Mutating a nanobody against a YafO family toxin

The target is an Escherichia coli YafO family toxin from a type II toxin-antitoxin system.

Target sequence: MNHFVSIGSPGKDPFLDEHGLFYARQLAALLNGDTEAGYLGRVALFERNSDATSEGIKHVHIRIAGKEEPWSSKVRRFERKSDNFLIYVTHWLYENYHQVLAIVSPDAHRRIDSILPDMIDYVARNFSPLTEEQLKALGDVGG

Starting nanobody, numbered sequentially along the chain: DVQLVESGGGLVQPGGSLRLSCAASESKYLRGNVAWYRQGPGEQRELVAVIFRLGVTEYADSVKGRFTISRDNAKNMVYLLMSNLRPEDTAVYYCNRGRSDPWGQGTQVTVSS

Structure prediction before any mutation:
Amino acid sequence: MNHFVSIGSPGKDPFLDEHGLFYARQLAALLNGDTEAGYLGRVALFERNSDATSEGIKHVHIRIAGKEEPWSSKVRRFERKSDNFLIYVTHWLYENYHQVLAIVSPDAHRRIDSILPDMIDYVARNFSPLTEEQLKALGDVGG
Amino acid sequence: DVQLVESGGGLVQPGGSLRLSCAASESKYLRGNVAWYRQGPGEQRELVAVIFRLGVTEYADSVKGRFTISRDNAKNMVYLLMSNLRPEDTAVYYCNRGRSDPWGQGTQVTVSS
Repeated sequence: MNHFVSIGSPGKDPFLDEHGLFYARQLAALLNGDTEAGYLGRVALFERNSDATSEGIKHVHIRIAGKEEPWSSKVRRFERKSDNFLIYVTHWLYENYHQVLAIVSPDAHRRIDSILPDMIDYVARNFSPLTEEQLKALGDVGG
Repeated sequence: DVQLVESGGGLVQPGGSLRLSCAASESKYLRGNVAWYRQGPGEQRELVAVIFRLGVTEYADSVKGRFTISRDNAKNMVYLLMSNLRPEDTAVYYCNRGRSDPWGQGTQVTVSS
């Protein structure tokens, strides 16, 4: 199954504006199994936030390009932990469609609970109601 | 890990009505996007109706005007009211929060004279 990744704009996020395409392409490669994606680490749900989970909002731990080296290929993905998150959503119905929403750095664990409500609202309004045809029209950073 | 339980099916005559219920064991589990699906004999499972987190509803063309999906967040329930039932509505009906969620046992609806 081919996975498609687009970039959303839930609010002002200069880090997303500057680096979003790089991390979105890393995410697309990871989801499609095409590359190592060395700047991406552990993928996890927001298990304590039922609204985020039900909308398909997830995070991946990241290293910051230009400031940190990528993880070694010897480090297993689920062991690659950081305090920087790439926030993305997988569509609740068409699960091969994903969207990058935010980059939270620094202090992602401390900051995430205050950020998630806006992400949930954005997804519920702008992503979850989309038909598959509308999802295709969002484009794909990998293609 | 949370499973949805469908109920309210049965045998009904053409033109009749049924209300299906979708219940969850966990509170707030059904306040997001929820869909009803059905699978007839020898058929693929098909989407019937959707209620989105914000309350908008959508329906398959084959059921528009006859079926109504609704939600009661206080009771943690989603319903499918089926009116003017036809023999081709005969199927096992399932509720689900997404295609990768585990499917419940479903509830059988049989429309026969």

All structures and effects described here are model predictions, untested by experiment.

Round 1. Binder Glu58 in CDR2 has no lasting hold on the target, and Gly98 in CDR3 only grazes target Trp92 and Glu95. How does Glu58Asn/Gly98His look for binding?

Prediction: Promising; binding improves, and this becomes the running best. His98 lies against target Trp92 and hydrogen-bonds to the backbone of target Ser54, while framework Leu47 gains contact with target Leu93. Asn58 makes no regular contact, so the histidine filling an empty space is the likelier cause, though neither mutation is tried alone.

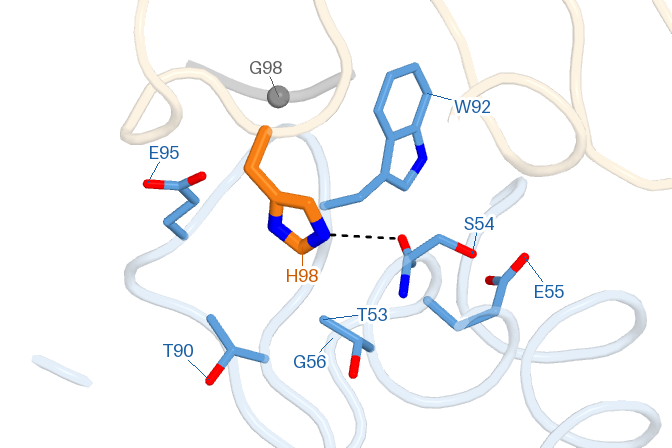
Gly98His near target Ser54, Trp92 and Glu95, with the old residue in gray, the new one in orange and target residues in blue. These views use one predicted model apiece and draw its polar contacts as dashes; the discussion ignores those that don't recur across predictions.

Round 2. Binder Asn33 in CDR1 hydrogen-bonds to target Glu55 and Ser128, and both it and Val50 in CDR2 rest against target Trp92. Is binding preserved, improved or reduced following Asn33Tyr/Val50Trp?

Prediction: Greatly reduced, so the pair is dropped. The variant cannot be placed reliably on the target. Two large rings may overcrowd the space around target Trp92.

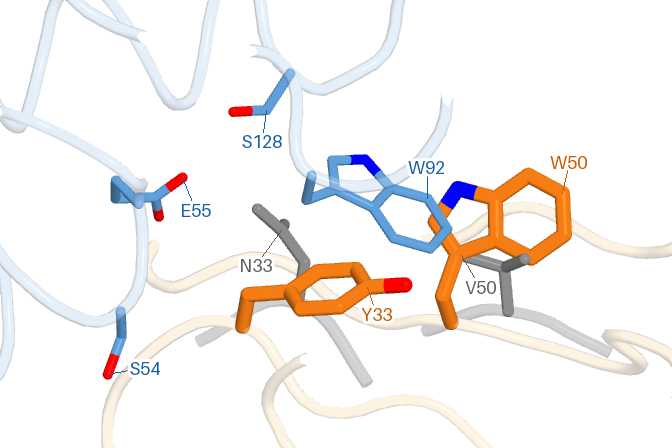
Asn33Tyr/Val50Trp with target Glu55, Trp92 and Ser128.

Round 3. Binder Val50 touches target Trp92. Its CDR2 neighbor Arg53 forms salt bridges with target Asp51 and Glu55, hydrogen-bonds to Ser54 and the Asp51 backbone, and leans on Ile120 and Ala124. Does Val50Thr/Arg53Gly weaken or strengthen the association?

Prediction: It weakens it sharply and is discarded. Thr50 still meets target Trp92, but Gly53 merely brushes target Glu55, and binder Leu47 loses target Leu93. Removing the positive charge that paired with two acids probably does most of the damage.

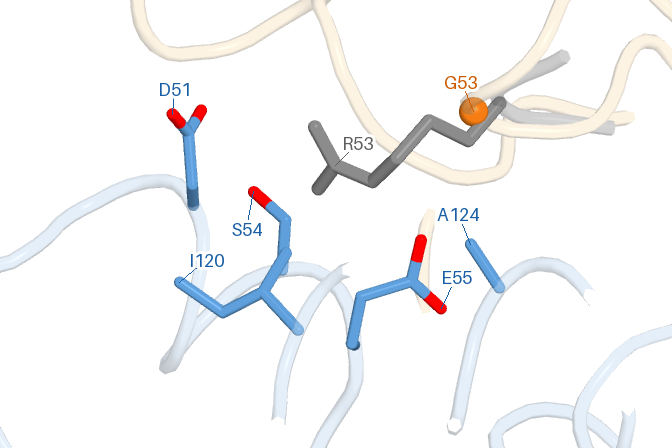
Arg53Gly with target Asp51, Ser54, Glu55, Ile120 and Ala124.

Round 4. In CDR3, binder Arg97 lies against target Ser54, while His98 bonds to that serine's backbone and touches target Trp92. Does Arg97Phe/His98Ile compromise recognition of the target?

Prediction: Yes, severely, and the running best stands. No dependable binding arrangement emerges. Neither new side chain can hydrogen-bond, which may suit the polar surface around target Ser54 poorly.

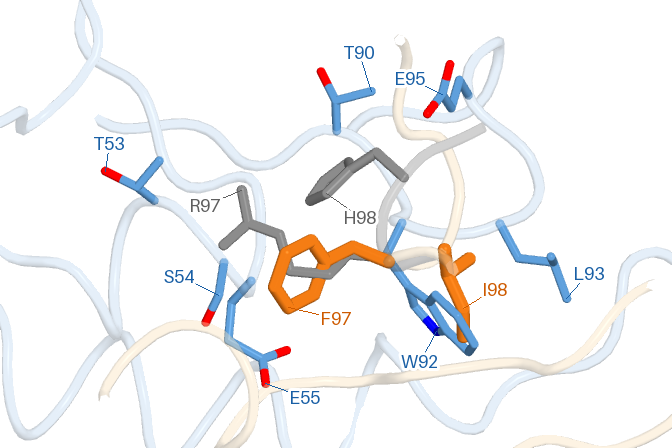
Arg97Phe/His98Ile laid onto the earlier design's pose, near target Ser54, Trp92 and Glu95.

Round 5. Binder Val34 in CDR1 skims target Trp92, and Ala35 sits against it. Which binds more strongly, Val34Ala/Ala35Val or the running best?

Prediction: The running best, which is kept. Val35 still touches target Trp92, Ala34 falls out of contact, and binder Asn33 loses its bond to target Glu55. Binder His98 and Arg99 gain bonds to the target backbone, so the contacts do not clearly explain the decline. Valine at 34 may be needed to support the nanobody's core.

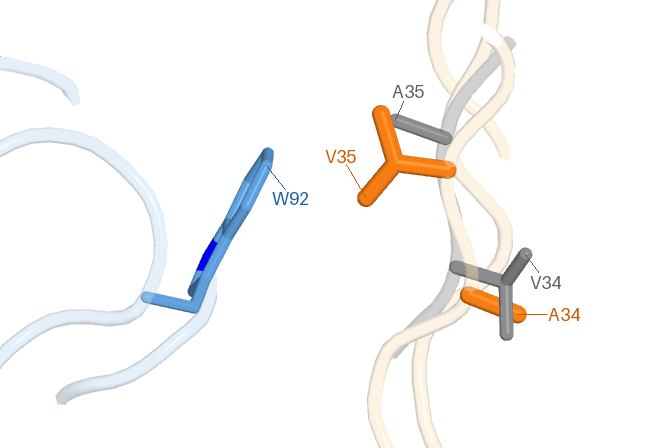
Val34Ala/Ala35Val beside target Trp92.

Round 6. Binder Lys28 in CDR1 scarcely reaches target Ser50, while Phe52 in CDR2 covers target Trp92, Ser128 and Pro129. How does Lys28Ser/Phe52Leu look for binding?

Prediction: Favorable; binding improves, and both mutations join the running best. Ser28 hydrogen-bonds to target Ser50. Leu52 gives up target Ser128 but keeps Trp92 and Pro129, so an aliphatic side chain seems sufficient for this nonpolar patch. The new bond may explain the gain, but the two effects cannot be separated.

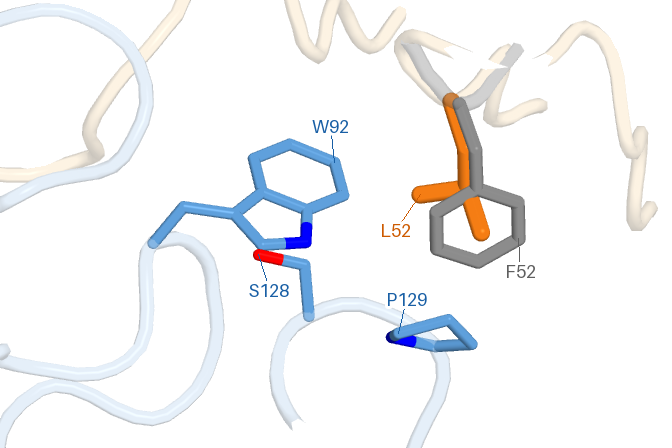
Phe52Leu with target Trp92, Ser128 and Pro129.

Round 7. Binder Arg31 in CDR1 forms a salt bridge with target Asp51. Arg99 in CDR3 hydrogen-bonds to the backbone of target Leu93 and, through its own backbone, to Glu95. Is binding preserved, improved or reduced following Arg31Asn/Arg99Tyr?

Prediction: Reduced, and neither mutation is kept. Asn31 has no stable partner, Tyr99 retains only the bond to target Glu95, and binder Ser28 loses target Ser50. A short, neutral amide probably cannot replace arginine opposite the aspartate.

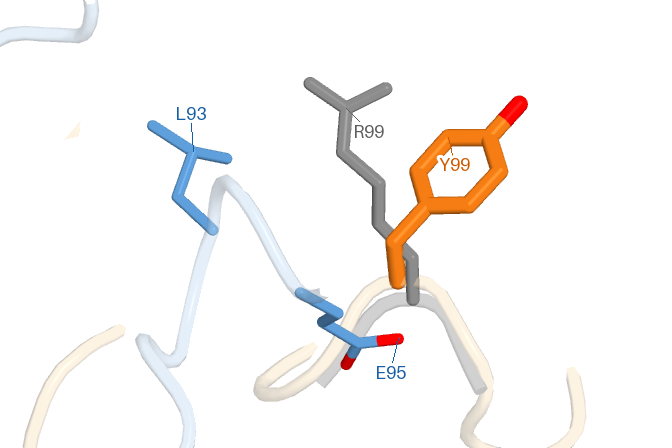
Arg99Tyr with target Leu93 and Glu95.

Round 8. Binder His98 touches target Ser54 and Trp92 and bonds to the Ser54 backbone. Ser100 in CDR3 bonds to target Glu95 through both backbone and side chain. Does His98Tyr/Ser100Gly weaken or strengthen the association?

Prediction: It weakens it greatly and is set aside. Tyr98 touches target Trp92 and bonds to Ser54 through its own backbone, but Gly100 lets go of target Glu95. Binder Ser28, Ala35 and Arg99 also lose contacts, although Arg97 gains one. A bulkier ring and a missing hydroxyl may together unsettle CDR3.

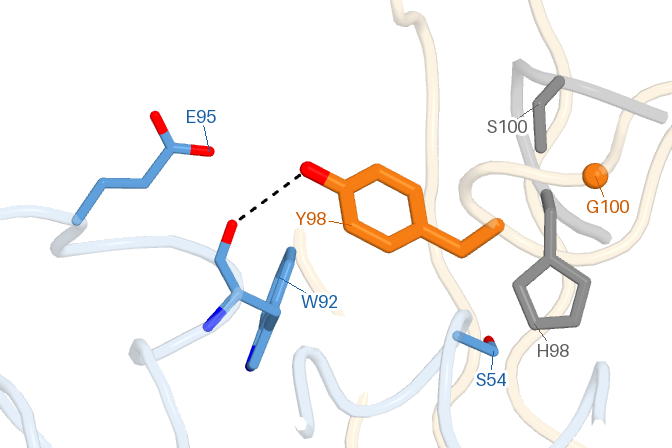
His98Tyr/Ser100Gly with target Ser54, Trp92 and Glu95, the old binder laid onto the new pose.

Round 9. Binder Ala35 and Leu52 both contact target Trp92, and Leu52 also meets target Pro129. Does Ala35Lys/Leu52Lys compromise recognition?

Prediction: Yes, badly, so the running best is unchanged. The model finds no trustworthy placement. Burying two charged amines against a nonpolar patch is likely to be costly, since they must shed water without gaining a partner.

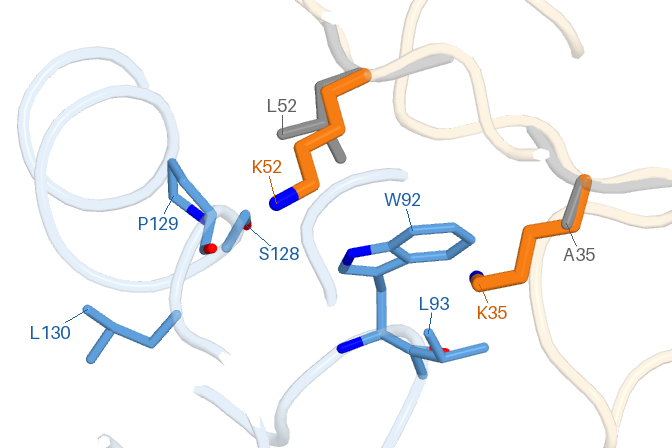
Ala35Lys/Leu52Lys laid onto the earlier design's pose, near target Trp92, Leu93 and Pro129.

Round 10. Binder Leu52 rests on target Trp92 and Pro129, and His98 spans target Ser54 and Trp92. Which binds more strongly, Leu52Thr/His98Tyr or the running best?

Prediction: The running best, by a wide margin, and it stays. The binder shifts, with Thr52 keeping only target Trp92 and Tyr98 bonding to the backbone of Trp92 instead of Ser54. Binder Val56 moves onto target Trp92 and Pro129, but Ser28 and Arg31 lose their polar links. Tyrosine may be too large for the original seating.

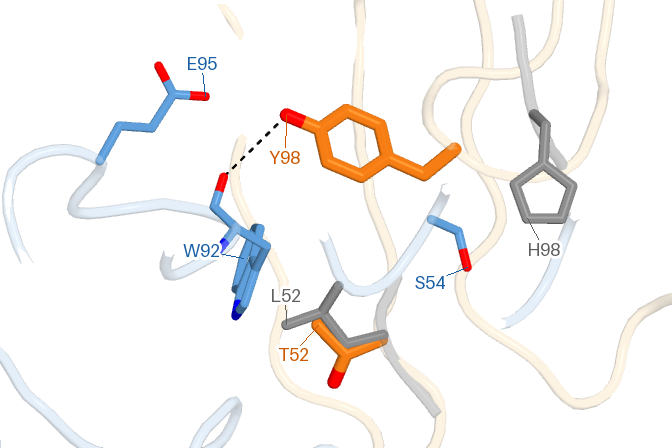
Leu52Thr/His98Tyr with target Ser54, Trp92 and Glu95, the old binder laid onto the new pose.

Round 11. Binder Tyr29 in CDR1 lightly touches target Ser50, while His98 holds target Ser54 and Trp92. How does Tyr29Leu/His98Tyr look for binding?

Prediction: Very poor; binding deteriorates markedly, and the variant is dropped. Leu29 is out of contact, and Tyr98 again bonds to the backbone of target Trp92 in a shifted pose. Binder Ser28 loses target Ser50, and Arg31 loses target Asp51. Three large declines with different partner mutations cast suspicion on Tyr98.

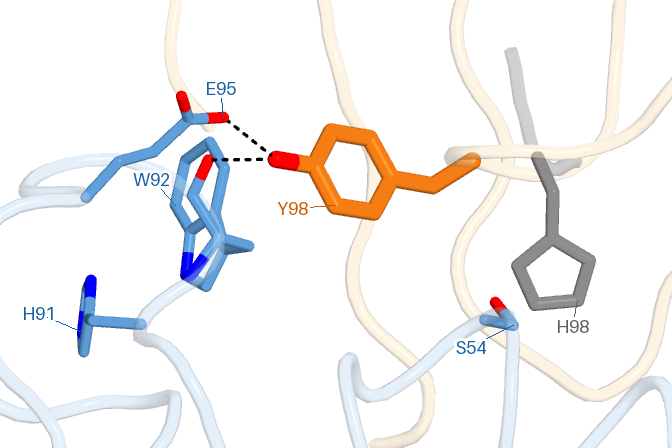
His98Tyr with target Ser54, His91, Trp92 and Glu95, the old binder laid onto the new pose.

Round 12. Binder Leu54 in CDR2 lies along target Ala124 and Arg125, and His98 bonds to the backbone of target Ser54 beside Trp92. Is binding preserved, improved or reduced following Leu54Trp/His98Phe?

Prediction: Reduced, and the pair is not adopted. Trp54 keeps both of leucine's contacts, while Phe98 touches target Trp92 without a hydrogen bond. The pose moves, again breaking the links from binder Ser28 and Arg31. Histidine's small polar ring seems to offer something that aromatic bulk does not.

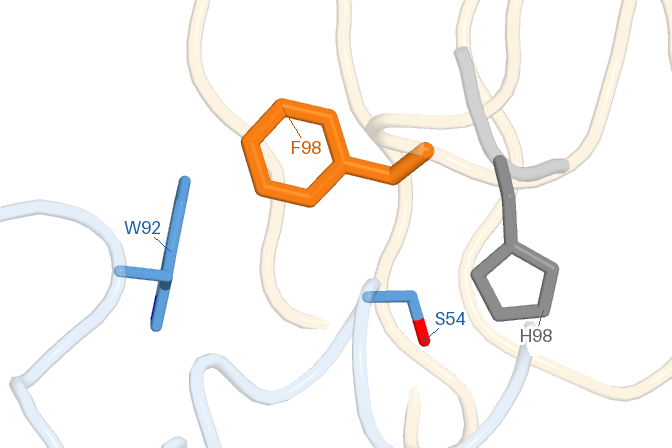
His98Phe with target Ser54 and Trp92, the old binder laid onto the new pose.

Round 13. Binder Arg53 pairs with target Asp51 and Glu55 and bonds to Ser54, while binder Leu54 contacts target Ala124 and Arg125. Does Arg53Pro/Leu54Ser weaken or strengthen the association?

Prediction: It weakens it drastically and is discarded. No convincing complex is obtained. The likely cause is losing both the charge pairing and the neighboring nonpolar contact, and proline may also distort CDR2.

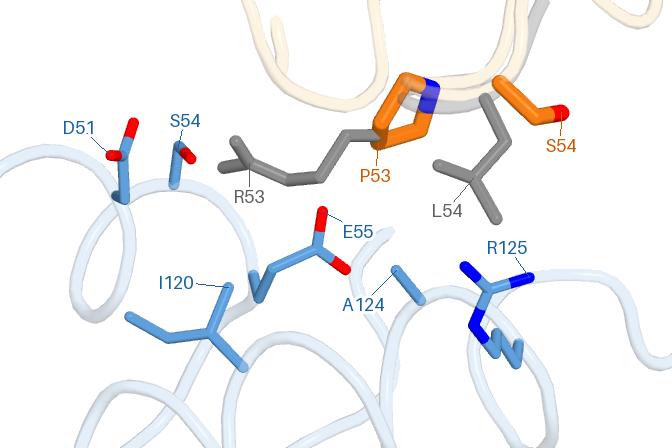
Arg53Pro/Leu54Ser laid onto the earlier design's pose, near target Asp51, Glu55, Ala124 and Arg125.

Round 14. Binder Tyr29 grazes target Ser50, and Arg99 hydrogen-bonds to target Glu95 and the Leu93 backbone. Does Tyr29Gln/Arg99His compromise recognition?

Prediction: Yes, so the running best remains. Gln29 makes no regular contact, yet His99 keeps both bonds and adds close contact with target Leu93 and Glu95. The contacts leave the decline unexplained, though less positive charge near the glutamate could contribute.

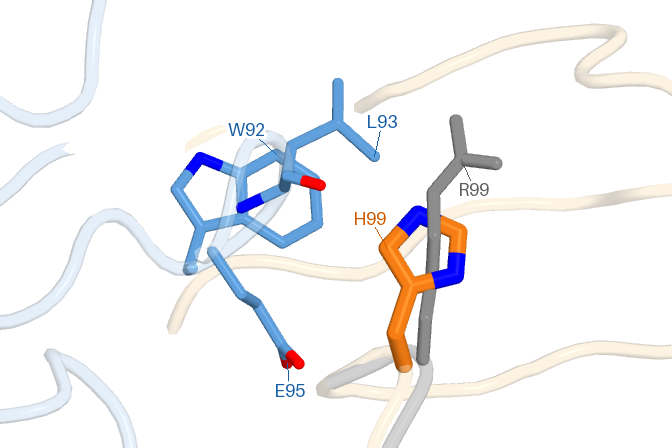
Arg99His with target Trp92, Leu93 and Glu95.

Round 15. Binder Arg99 and Ser100 both hydrogen-bond to target Glu95, and Arg99 also bonds to the backbone of target Leu93. Which binds more strongly, Arg99Ile/Ser100Gly or the running best?

Prediction: The running best, which carries on. Ile99 nestles against target Trp92, Leu93 and Glu95 and forms a backbone bond with Trp92, but the bonds to Glu95 disappear. Binder His98 trades target Ser54 for Thr90, and Ser28 loses target Ser50. Added nonpolar contact apparently fails to repay the lost polar network.

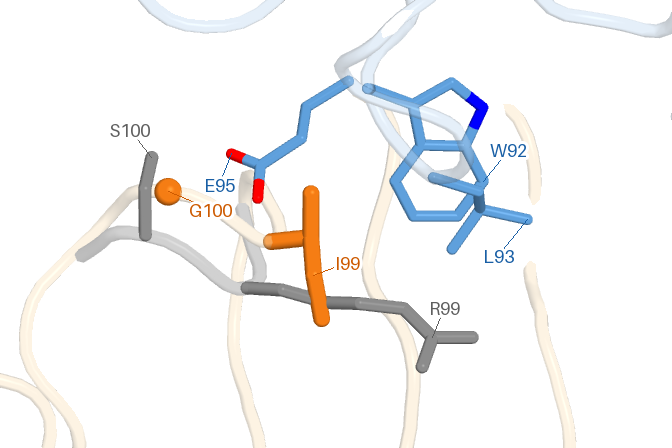
Arg99Ile/Ser100Gly with target Trp92, Leu93 and Glu95.

Round 16. Binder Ser28 hydrogen-bonds to target Ser50, and Gly32 in CDR1 just brushes target Ser54 and Glu55. How does Ser28Leu/Gly32Tyr look for binding?

Prediction: Very poor, and it is not kept. Leu28 loses contact, and Tyr32 only skims target Ser54. Binder Arg53 loses its hydrogen bonds to target Ser54 and the Asp51 backbone, and binder Leu54 leaves target Arg125. A ring replacing glycine may push CDR2 out of position.

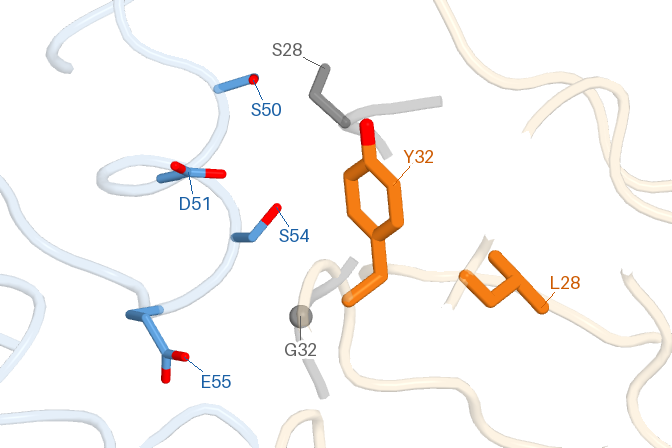
Ser28Leu/Gly32Tyr with target Ser50, Asp51, Ser54 and Glu55.

Round 17. Binder Asn33 bonds to target Glu55 and touches Trp92, while Leu52 meets target Trp92 and Pro129. Is binding preserved, improved or reduced following Asn33Lys/Leu52Phe?

Prediction: Reduced, so the running best holds. Lys33 bonds to the backbone of target Ser54 instead of pairing with Glu55, and Phe52 regains target Ser128. Binder Arg99 gains a salt bridge with target Glu95, but Ser28, Ala35 and Arg53 each lose a contact. The two larger side chains may disturb the fit around target Trp92.

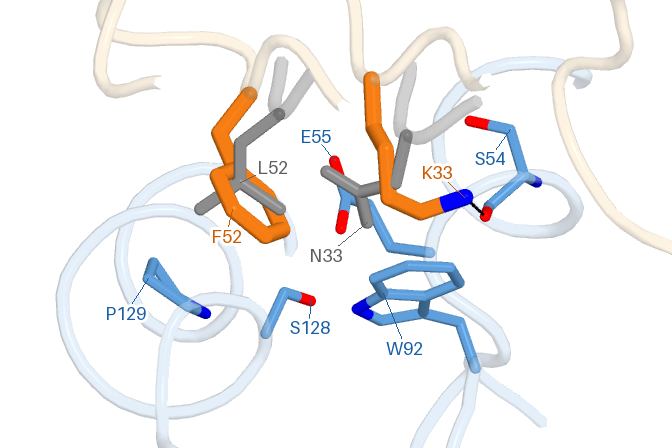
Asn33Lys/Leu52Phe with target Ser54, Glu55, Trp92, Ser128 and Pro129.

The best design overall comes from round 6 and carries Lys28Ser/Phe52Leu/Glu58Asn/Gly98His. It is predicted to bind far better than the starting nanobody, with a confidently modelled interface.

Final sequence: DVQLVESGGGLVQPGGSLRLSCAASESSYLRGNVAWYRQGPGEQRELVAVILRLGVTNYADSVKGRFTISRDNAKNMVYLLMSNLRPEDTAVYYCNRHRSDPWGQGTQVTVSS

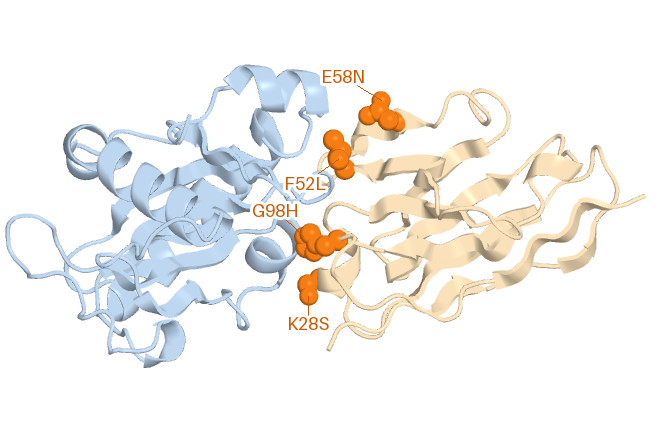
The final complex, with the target in pale blue, the binder in pale orange and the side chains that differ from the start as orange spheres.

What does this target want from a binder? Mutations always come in pairs, so single-position preferences are inferences. The predictions favor a snug, uncharged surround for target Trp92, made of binder Asn33, Ala35, Val50 and Leu52, with Leu47 against target Leu93. At binder position 98 they favor histidine, which touches that tryptophan while bonding to the backbone of target Ser54.

On the target's acidic helix, they favor arginine at binder 53 to bridge Asp51 and Glu55, a second arginine at 31 for Asp51, and a small hydroxyl at 28 for Ser50. Binder Leu54 supplies nonpolar contact with target Ala124 and Arg125, while Arg99 and Ser100 provide hydrogen bonds around target Glu95.

The predictions argue against lysines or added bulk around target Trp92, tyrosine, phenylalanine or isoleucine at binder 98, a large ring at 32, and removing Arg53 or the Ser100 hydroxyl. New contacts seldom appear worthwhile when they displace the existing polar ones.